Designing an antibody Fv against a nucleotide pyrophosphohydrolase

The target is a nucleotide pyrophosphohydrolase from Chloroflexota: MEIKELIIKSHEIAKSKGWWDVDRGIPELIALMHSELSEALEEYRDEENLNVRFKDNKPLGFTVELADVLIRIFDMAGKYELDLDYALEEKIKYNSTRNYRHGNKKA

The starting Fv, with its heavy chain (HC) and light chain (LC) each numbered sequentially: VH: EVQLVQSGAEVKKPGESLKISCKGSGYSFRNLYIGWVRQMPGKGLEWMGIININNGRTRYSPSFQGQVTISADKSISTAYLQWSSLKASDTAMYYCARLRFYQNSFDFWGQGTLVTVSS VL: DIVMTQSPDSLAVSLGERATINCKSSQSLAFSSLSIYFLAWYQQKPGQPPKLLIYWADKRESGVPDRFSGSGSGTDFTLTISSLQAEDVAVYYCQQSLKYPYTFGQGTKVEIK

The predicted pose of the binder on its target:
């Protein structure tokens, strides 16, 4: 499934569920993405949660939390017409031409 | 409210240059695509090409590639359509329109710029 | 290029009656696996710019009256005006936006009978 397809699907689902009945600002959306990343970190601390697993047909686990972040990014891109394909293409091109990394810099 | 305002009508002679404009206002146009559409007198609509105002990337219809130049000035949210040497066959109405990127449809149209090229 | 062919070229319909315009593409307009078709309908009244009516073949643009509806799939699409009003006298265009160059149908003129 290509990124454009994922963006369209994520945003259409969000609209159909009433998520956009009231406009949501970018700061709020970023905060929600940070919340999903915090859930991913918590899943990592429990090693048995690294894989996709199911409880009552609900997908759970570290990788699912990362997927939730991606879905939120795709939904926001659909709402605000953010050209993620172009941005990724340009960033990957730029990164492939950078000098070799010096030292280990962690996030 | 989103608006696209085009420059006024032009009367030109063959061989003259021309640059017409399409200015967007209302909603942010930083990430918008503006297309140009020609309508010859009494004829249908023809897509000429499209530009992303933010990064200047263009795509032309093969029929118009090399015949016109599409450009933008993002600082004033304006797209341009330009001829280096007009022909009588360039006489037409020219519309600009905003492409809704993921809907891939033109949801707002400028009022049009009539270009008349005659001796 | 994807060729868009409309039928009929012109149509006369009595007030309050149904108007039906067909559009056929030379290739499928399906976008990926989503069953979304990149087919739009525009209305152009005399002396005015075109106005978007329908996107994705069957989605009505905001502010467009309920009497306008789109349908179809693959290569065959239809615009329906369920109860023609005097203000609906216009030329109607279909357009594909799946592949460059984007292309329009030749237009269908709708008149009051």
């Amino acid at each position: 499934m290509e990124i454009k397809e994922l963006i369209i699907k994520s945003h259409e689902i969000a609209k159909s569920k009433g998520w956009w009945d009231v406009d949501r600002g970018i700061p709020e959306l970023i905060a929600l993405m940070h919340s999903e990343l915090s859930e991913a970190l918590e899943e990592y601390r429990d090693e048995e949660n690294l894989n996709v697993r199911f409880k009552d047909n609900k997908p759970l686990g570290f990788t699912v939390e990362l997927a939730d972040v991606l879905i939120r990014i795709f939904d926001m891109a659909g709402k605000y017409e953010l050209d993620l394909d172009y941005a990724l293409e340009e960033k990957i091109k730029y990164n492939s031409t950078r000098n070799y990394r010096h030292g280990n810099k962690k996030a | 409210e989103v608006q696209l305002v085009q420059s006024g009508a032009e009367v030109k002679k063959p061989g003259e240059s021309l640059k017409i404009s399409c200015k967007g206002s209302g909603y942010s146009f930083r990430n918008l695509y503006i297309g140009w559409v020609r309508q010859m007198p009494g004829k249908g609509l023809e897509w000429m090409g499209i530009i992303n105002i933010n990064n200047g990337r263009t795509r032309y219809s093969p029929s118009f590639q090399g015949q016109v130049t599409i450009s933008a000035d993002k600082s004033i949210s304006t797209a341009y359509l330009q001829w280096s040497s007009l022909k009588a066959s360039d006489t037409a109405m020219y519309y600009c329109a905003r492409l809704r990127f993921y809907q891939n449809s033109f949801d707002f149209w400028g009022q049009g710029t009539l270009v008349t090229v005659s001796s | 290029d994807i060729v868009m062919t409309q039928s009929p070229d012109s149509l006369a319909v009595s007030l309050g009656e149904r108007a039906t315009i067909n559009c056929k593409s030379s290739q499928s307009l399906a976008f990926s696996s989503l069953s979304i078709y990149f087919l739009a309908w525009y209305q152009q009244k005399p002396g005015q710019p075109p106005k978007l009516l329908i996107y994705w073949a069957d989605k009505r643009e905001s502010g467009v009256p309920d009497r306008f509806s789109g349908s179809g799939s693959g290569t065959d699409f239809t615009l329906t005006i369920s109860s023609l009003q005097a203000e609906d006298v216009a030329v109607y265009y279909c357009q594909q936006s799946l592949k460059y160059p984007y292309t329009f149908g030749q237009g269908t003129k709708v008149e009051i009978k």

Every structure and every verdict on binding here comes from prediction, not measurement.

Candidate 1 makes the replacements HC N55D, HC F101L and LC K59R. HC N55 rests on target Y86, HC F101 lies against target E81 and D83, and LC K59 has no stable partner. How does it compare with the start?

Prediction: The calculation favors it, and it becomes the template, the best design so far. LC R59 forms a salt bridge with target E12, while HC R57 and R98 gain bridges to target D83 and E81, respectively. HC L101 preserves the old contacts, and HC D55 only grazes target Y86. The added charge pairs may explain the gain.

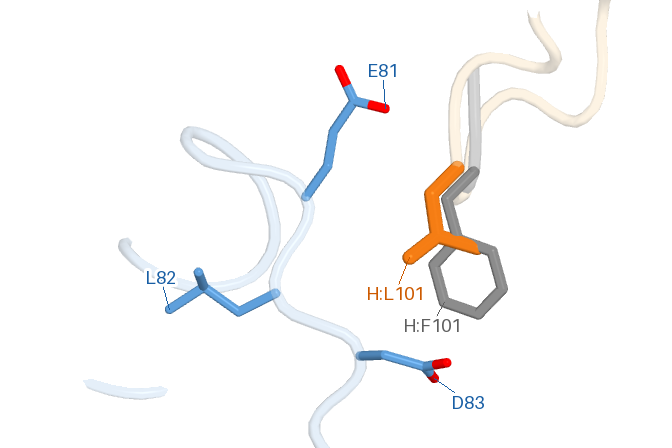
HC F101L beside target E81, L82 and D83, with the old side chain gray, the new one orange and target residues blue. The close-ups each come from a single predicted structure, whose polar contacts are dashed; some don't hold up in repeat predictions, and the text doesn't count them.

Candidate 2 combines HC R100K, HC Y102D and LC S33R. In CDR-H3, HC R100 grazes target E81, while HC Y102 nestles among target K4, I7, I8, G78 and E81 and hydrogen-bonds to the target L82 backbone. LC S33 hydrogen-bonds to target E5. What happens?

Prediction: It is strongly disfavored, and no reliable binding arrangement emerges. A small, charged aspartate probably suits the tyrosine's partly nonpolar site poorly, though the other replacements may contribute.

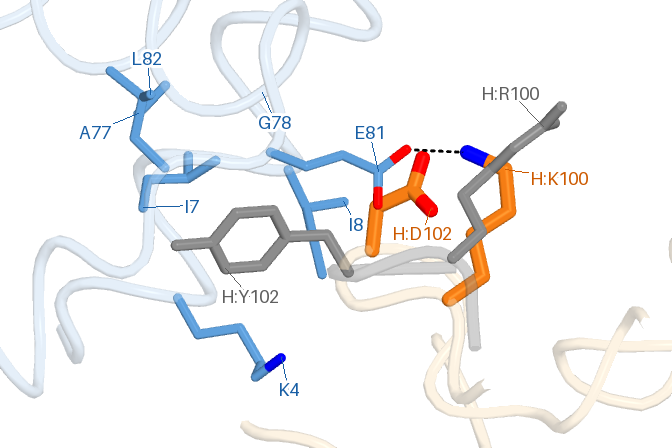
HC Y102D and R100K, with target K4, I7, I8, G78, E81 and L82.

Candidate 3 pairs HC Y102M, at that same site, with HC L101P, where leucine's backbone hydrogen-bonds to target E81. How does it fare?

Prediction: The calculation heavily disfavors it and cannot place the Fv with confidence. Proline restricts the backbone and lacks an amide hydrogen, while methionine lacks tyrosine's ring and hydroxyl. Either could unseat the loop.

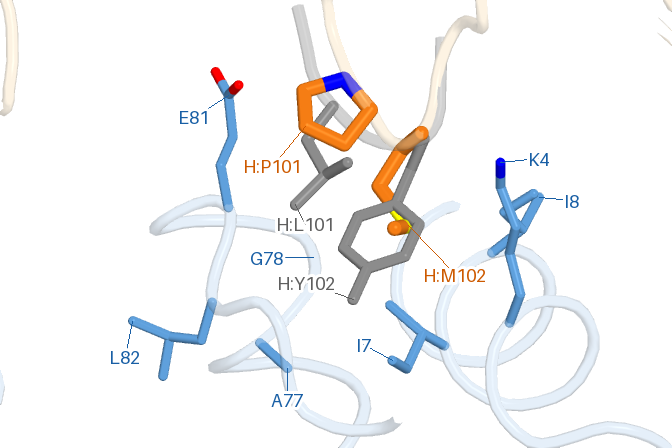
HC Y102M and L101P, with target K4, I7, I8, G78, E81 and L82.

Candidate 4 carries HC Y27R, L99V and R100K. HC Y27 has no regular target contact, and HC L99 and R100 only brush target E81. What is the effect?

Prediction: It ties with the template, which stays. HC K100 settles against target E81 and HC D55 against target Y86, while the other replaced positions remain peripheral. This tolerance of lysine suggests it was not the main problem in candidate 2.

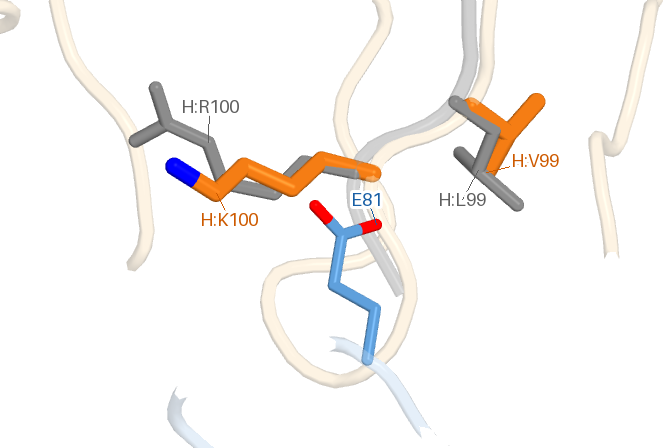
HC R100K and L99V beside target E81.

Candidate 5 joins HC Y27A, away from the contacts, to HC L101N, where leucine leans on target E81 and D83. How does it compare?

Prediction: Neither design is clearly favored. HC N101 loses the packing but retains the backbone hydrogen bond to target E81. Phenylalanine and leucine also make that bond, so the backbone may matter most here.

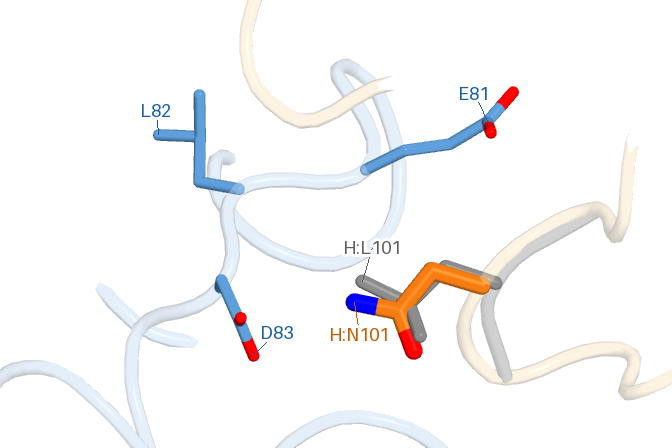
HC L101N beside target E81, L82 and D83.

Candidate 6 makes HC R100Y, at the edge of target E81, and LC L34I, where leucine covers target E5, I8 and K9. What follows?

Prediction: The result is about level. LC I34 covers the same helical patch, as suits a similar hydrophobic residue, and HC Y100 rests on target E81. HC Y102 trades contacts with target K4, E81 and L82 for target H11 and the I8 backbone, so gains may offset losses.

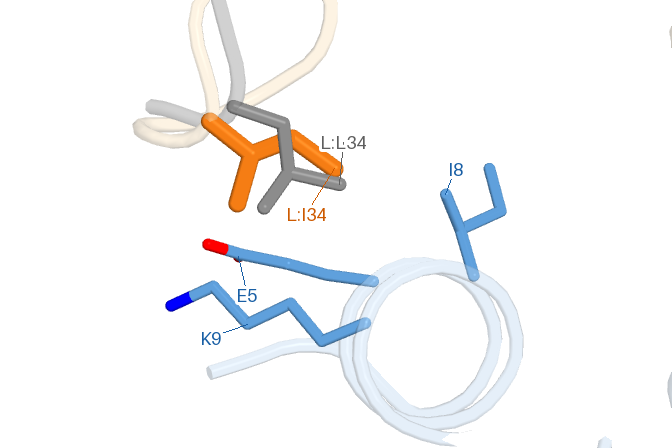
LC L34I beside target E5, I8 and K9.

Candidate 7 introduces HC R30Y and LC F38Y. HC R30 has no lasting partner, and LC F38 skims target I8. What do the tyrosines do?

Prediction: The calculation shows no real preference. Neither tyrosine adds a contact, which probably explains the tie. Elsewhere, HC R100 gains packing against target E81 and HC Y102 loses it against target I8.

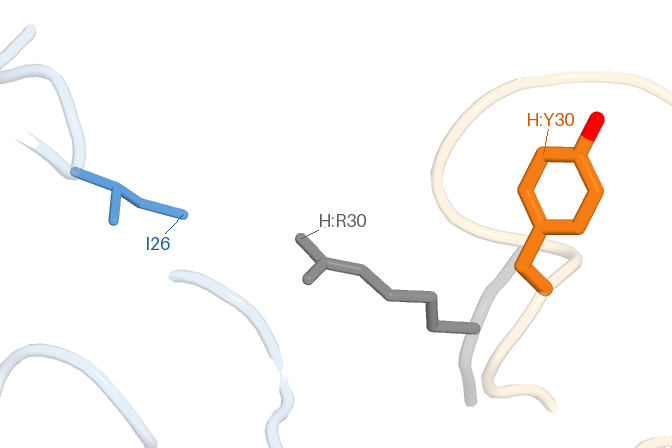
HC R30Y with target I26.

Candidate 8 contains HC N31S and LC F31L. HC N31 lightly touches target E81, L82 and D83, while LC F31 spans target K4, E5 and I8. Where does it rank?

Prediction: It is neither favored nor disfavored. The smaller LC L31 reaches only target E5, HC S31 grazes target E81, and LC S33 loses its hydrogen bond. A new bond from HC D55 to target Y86 may help compensate.

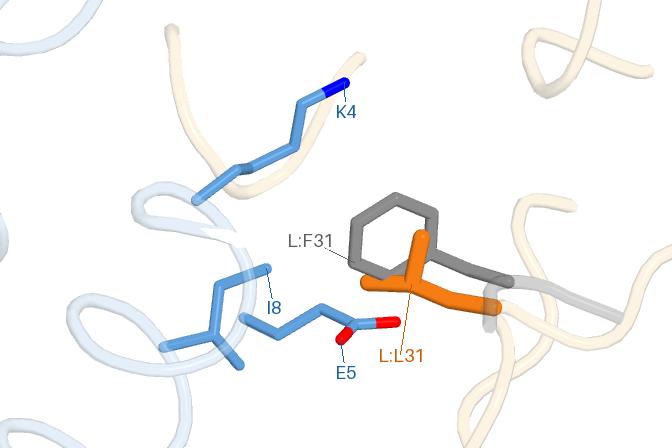
LC F31L beside target K4, E5 and I8.

Candidate 9 makes HC R57W and Y102F. HC R57, in CDR-H2, pairs with target D83 and rests on target Y86, and HC Y102 bonds to the target L82 backbone. How does the calculation respond?

Prediction: It disfavors the pair. HC F102 fills the tyrosine's site but has no hydroxyl for the hydrogen bond, and HC W57 holds no stable contact. Either loss could be responsible.

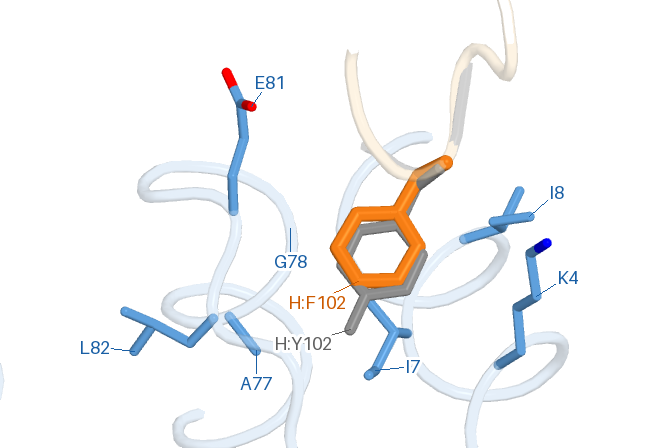
HC Y102F, with target K4, I7, I8, G78, E81 and L82.

Candidate 10 couples HC L99N, where leucine brushes target E81, with LC F31L, where the ring covers target K4, E5 and I8. What results?

Prediction: The ranking hardly moves. LC L31 again touches only target E5, HC N99 has no partner, and HC R98 loses its bridge to target E81. HC R100 gains packing there, but the contacts do not fully explain the tolerance.

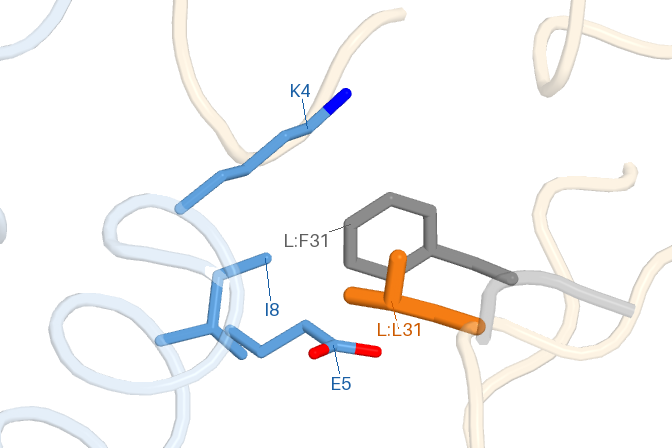
LC F31L with target K4, E5 and I8.

Candidate 11 brings together HC Y33H, LC I36S and LC F38Y. HC Y33 hydrogen-bonds to target D83, and both LC residues skim target I8. What is the verdict?

Prediction: This combination is disfavored. HC H33 and LC S36 lose touch with the target, and LC F31 comes away from target K4 and E5. Since LC F38Y is tolerated in candidate 7, the other two replacements are likelier causes.

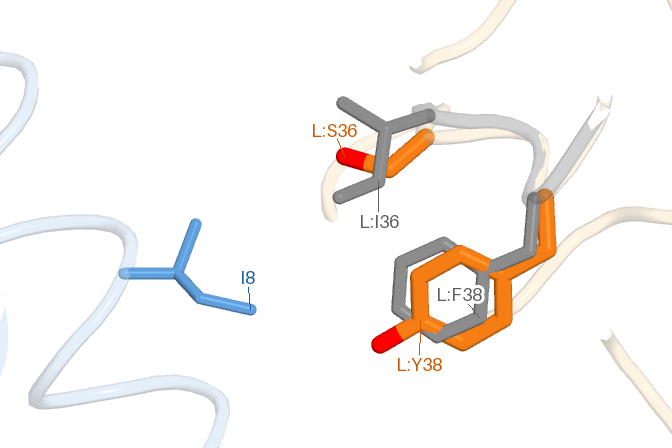
LC F38Y and I36S beside target I8.

Candidate 12 makes HC F29S and R100H. HC F29, in CDR-H1, has no consistent target contact, and HC R100 grazes target E81. How does it fare?

Prediction: Favored by the calculation, it becomes the template. HC S29 brushes target Y80, E81 and L82, and HC H100 lies against target E81. HC N104 and the HC L101 backbone gain hydrogen bonds to target K4, although HC R57 loses its bridge. Lysine and tyrosine at HC 100 pack similarly without benefit, so a shift in how the loops sit is a likelier reason than that packing.

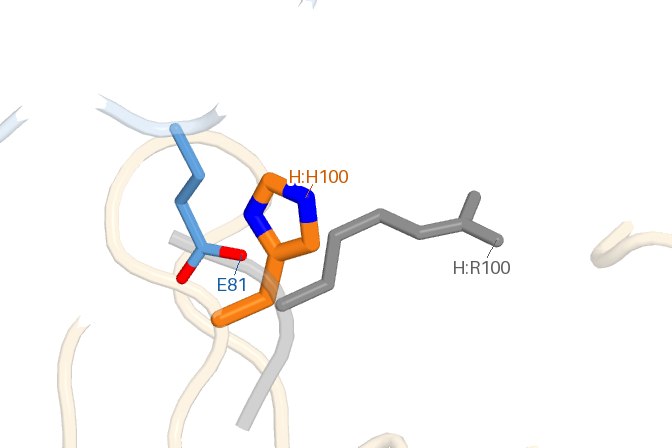
HC R100H beside target E81.

Candidate 13 carries HC S29D, HC N54V and LC S32I. HC S29 borders target Y80, E81 and L82, HC N54 has no partner, and LC S32 packs and hydrogen-bonds with target E5. What happens?

Prediction: The calculation disfavors it. LC I32 cannot make serine's hydrogen bond and scarcely reaches target E5, HC D29 grazes only target Y80, and HC V54 stays unengaged. The lost bond, or a negative charge near target E81, may outweigh the return of the HC R57 bridge.

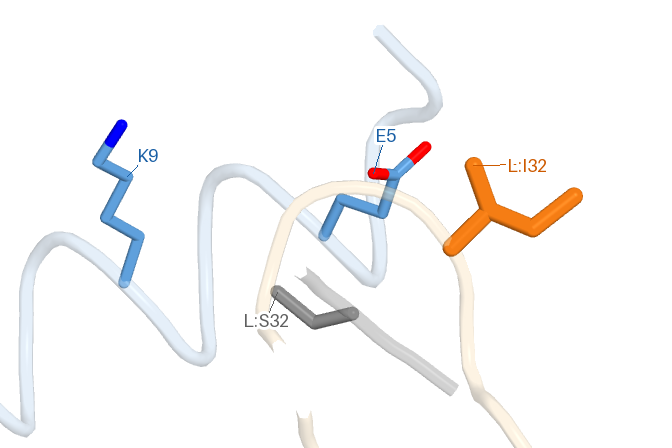
LC S32I beside target E5 and K9.

Candidate 14 makes HC R30F and Y33W. In this template, HC R30 just reaches target E81, and HC Y33 just reaches target D83. How does it compare?

Prediction: It is favored and takes over as the template. HC F30 lies against target I26, Y80 and L82, HC W33 has no stable contact, and HC R57 regains its bridge to target D83. Covering the hydrophobic patch plausibly helps, though neither replacement is tested alone. HC Y30 misses this patch in candidate 7, perhaps because of its hydroxyl or the earlier template.

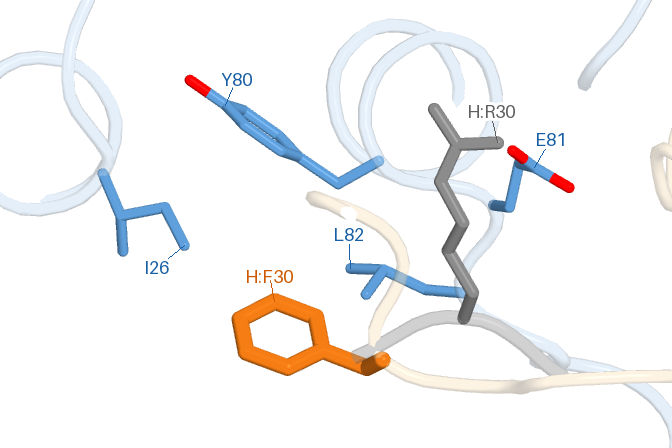
HC R30F beside target I26, Y80, E81 and L82.

Candidate 15 combines HC F30L, D55S and Y102R. HC F30 covers that patch, HC D55 rests on target Y86, and HC Y102 sits among target K4, I7, I8, G78 and E81. What is the outcome?

Prediction: It is disfavored by a wide margin, with no dependable model of the complex. Arginine is probably costly beside the target's isoleucines and positive K4, though the other replacements may add to the penalty.

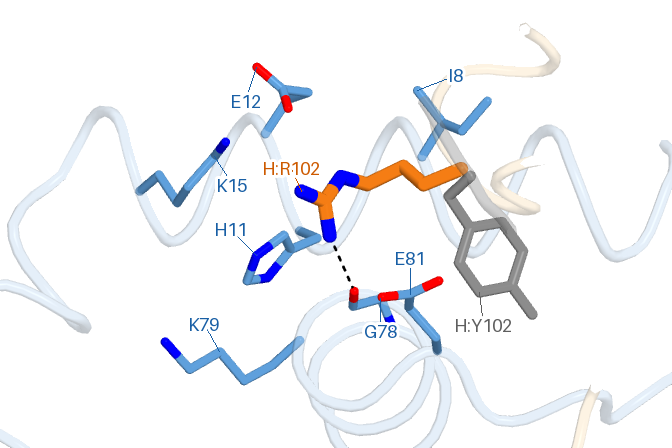
HC Y102R, with target I8, H11, E12, K15, G78, K79 and E81.

The best design is candidate 14, carrying HC F29S, R30F, Y33W, N55D, R100H and F101L, plus LC K59R. The calculation strongly favors it over the start, with moderate confidence in its interface.

Its sequence is: VH: EVQLVQSGAEVKKPGESLKISCKGSGYSSFNLWIGWVRQMPGKGLEWMGIININDGRTRYSPSFQGQVTISADKSISTAYLQWSSLKASDTAMYYCARLHLYQNSFDFWGQGTLVTVSS VL: DIVMTQSPDSLAVSLGERATINCKSSQSLAFSSLSIYFLAWYQQKPGQPPKLLIYWADRRESGVPDRFSGSGSGTDFTLTISSLQAEDVAVYYCQQSLKYPYTFGQGTKVEIK

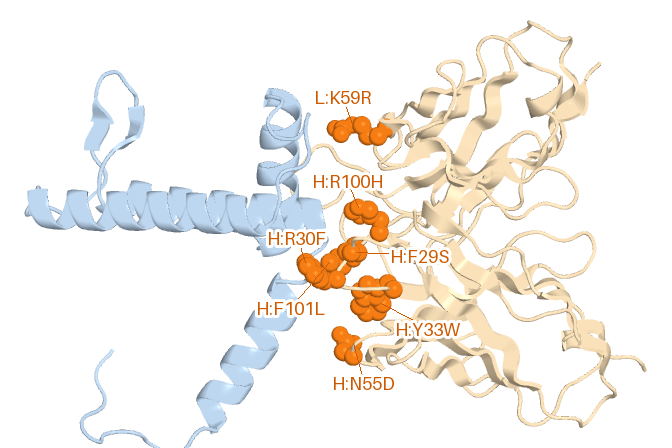
The final complex, with the target pale blue, the binder pale orange and side chains that differ from the start as orange spheres.

Against this target, the predictions favor tyrosine at HC 102, with its ring against target I7, I8 and G78 and a hydrogen bond to the target L82 backbone. Every candidate replacing it is disfavored, most severely when the ring goes, although each carries other replacements. They also favor designs with phenylalanine at HC 30 over target I26, Y80 and L82, serine at HC 29 together with histidine at HC 100, and arginines at HC 57, HC 98 and LC 59 facing target D83, E81 and E12.

HC 101 appears to need a hydrogen-bonding backbone more than a particular side chain, LC 32 seems suited to a small polar residue facing target E5, and LC 31 and 34 tolerate the hydrophobic alternatives tried. Judging from combined replacements, the predictions argue against proline at HC 101, tryptophan at HC 57, isoleucine at LC 32 and, above all, a charged or nonaromatic residue at HC 102.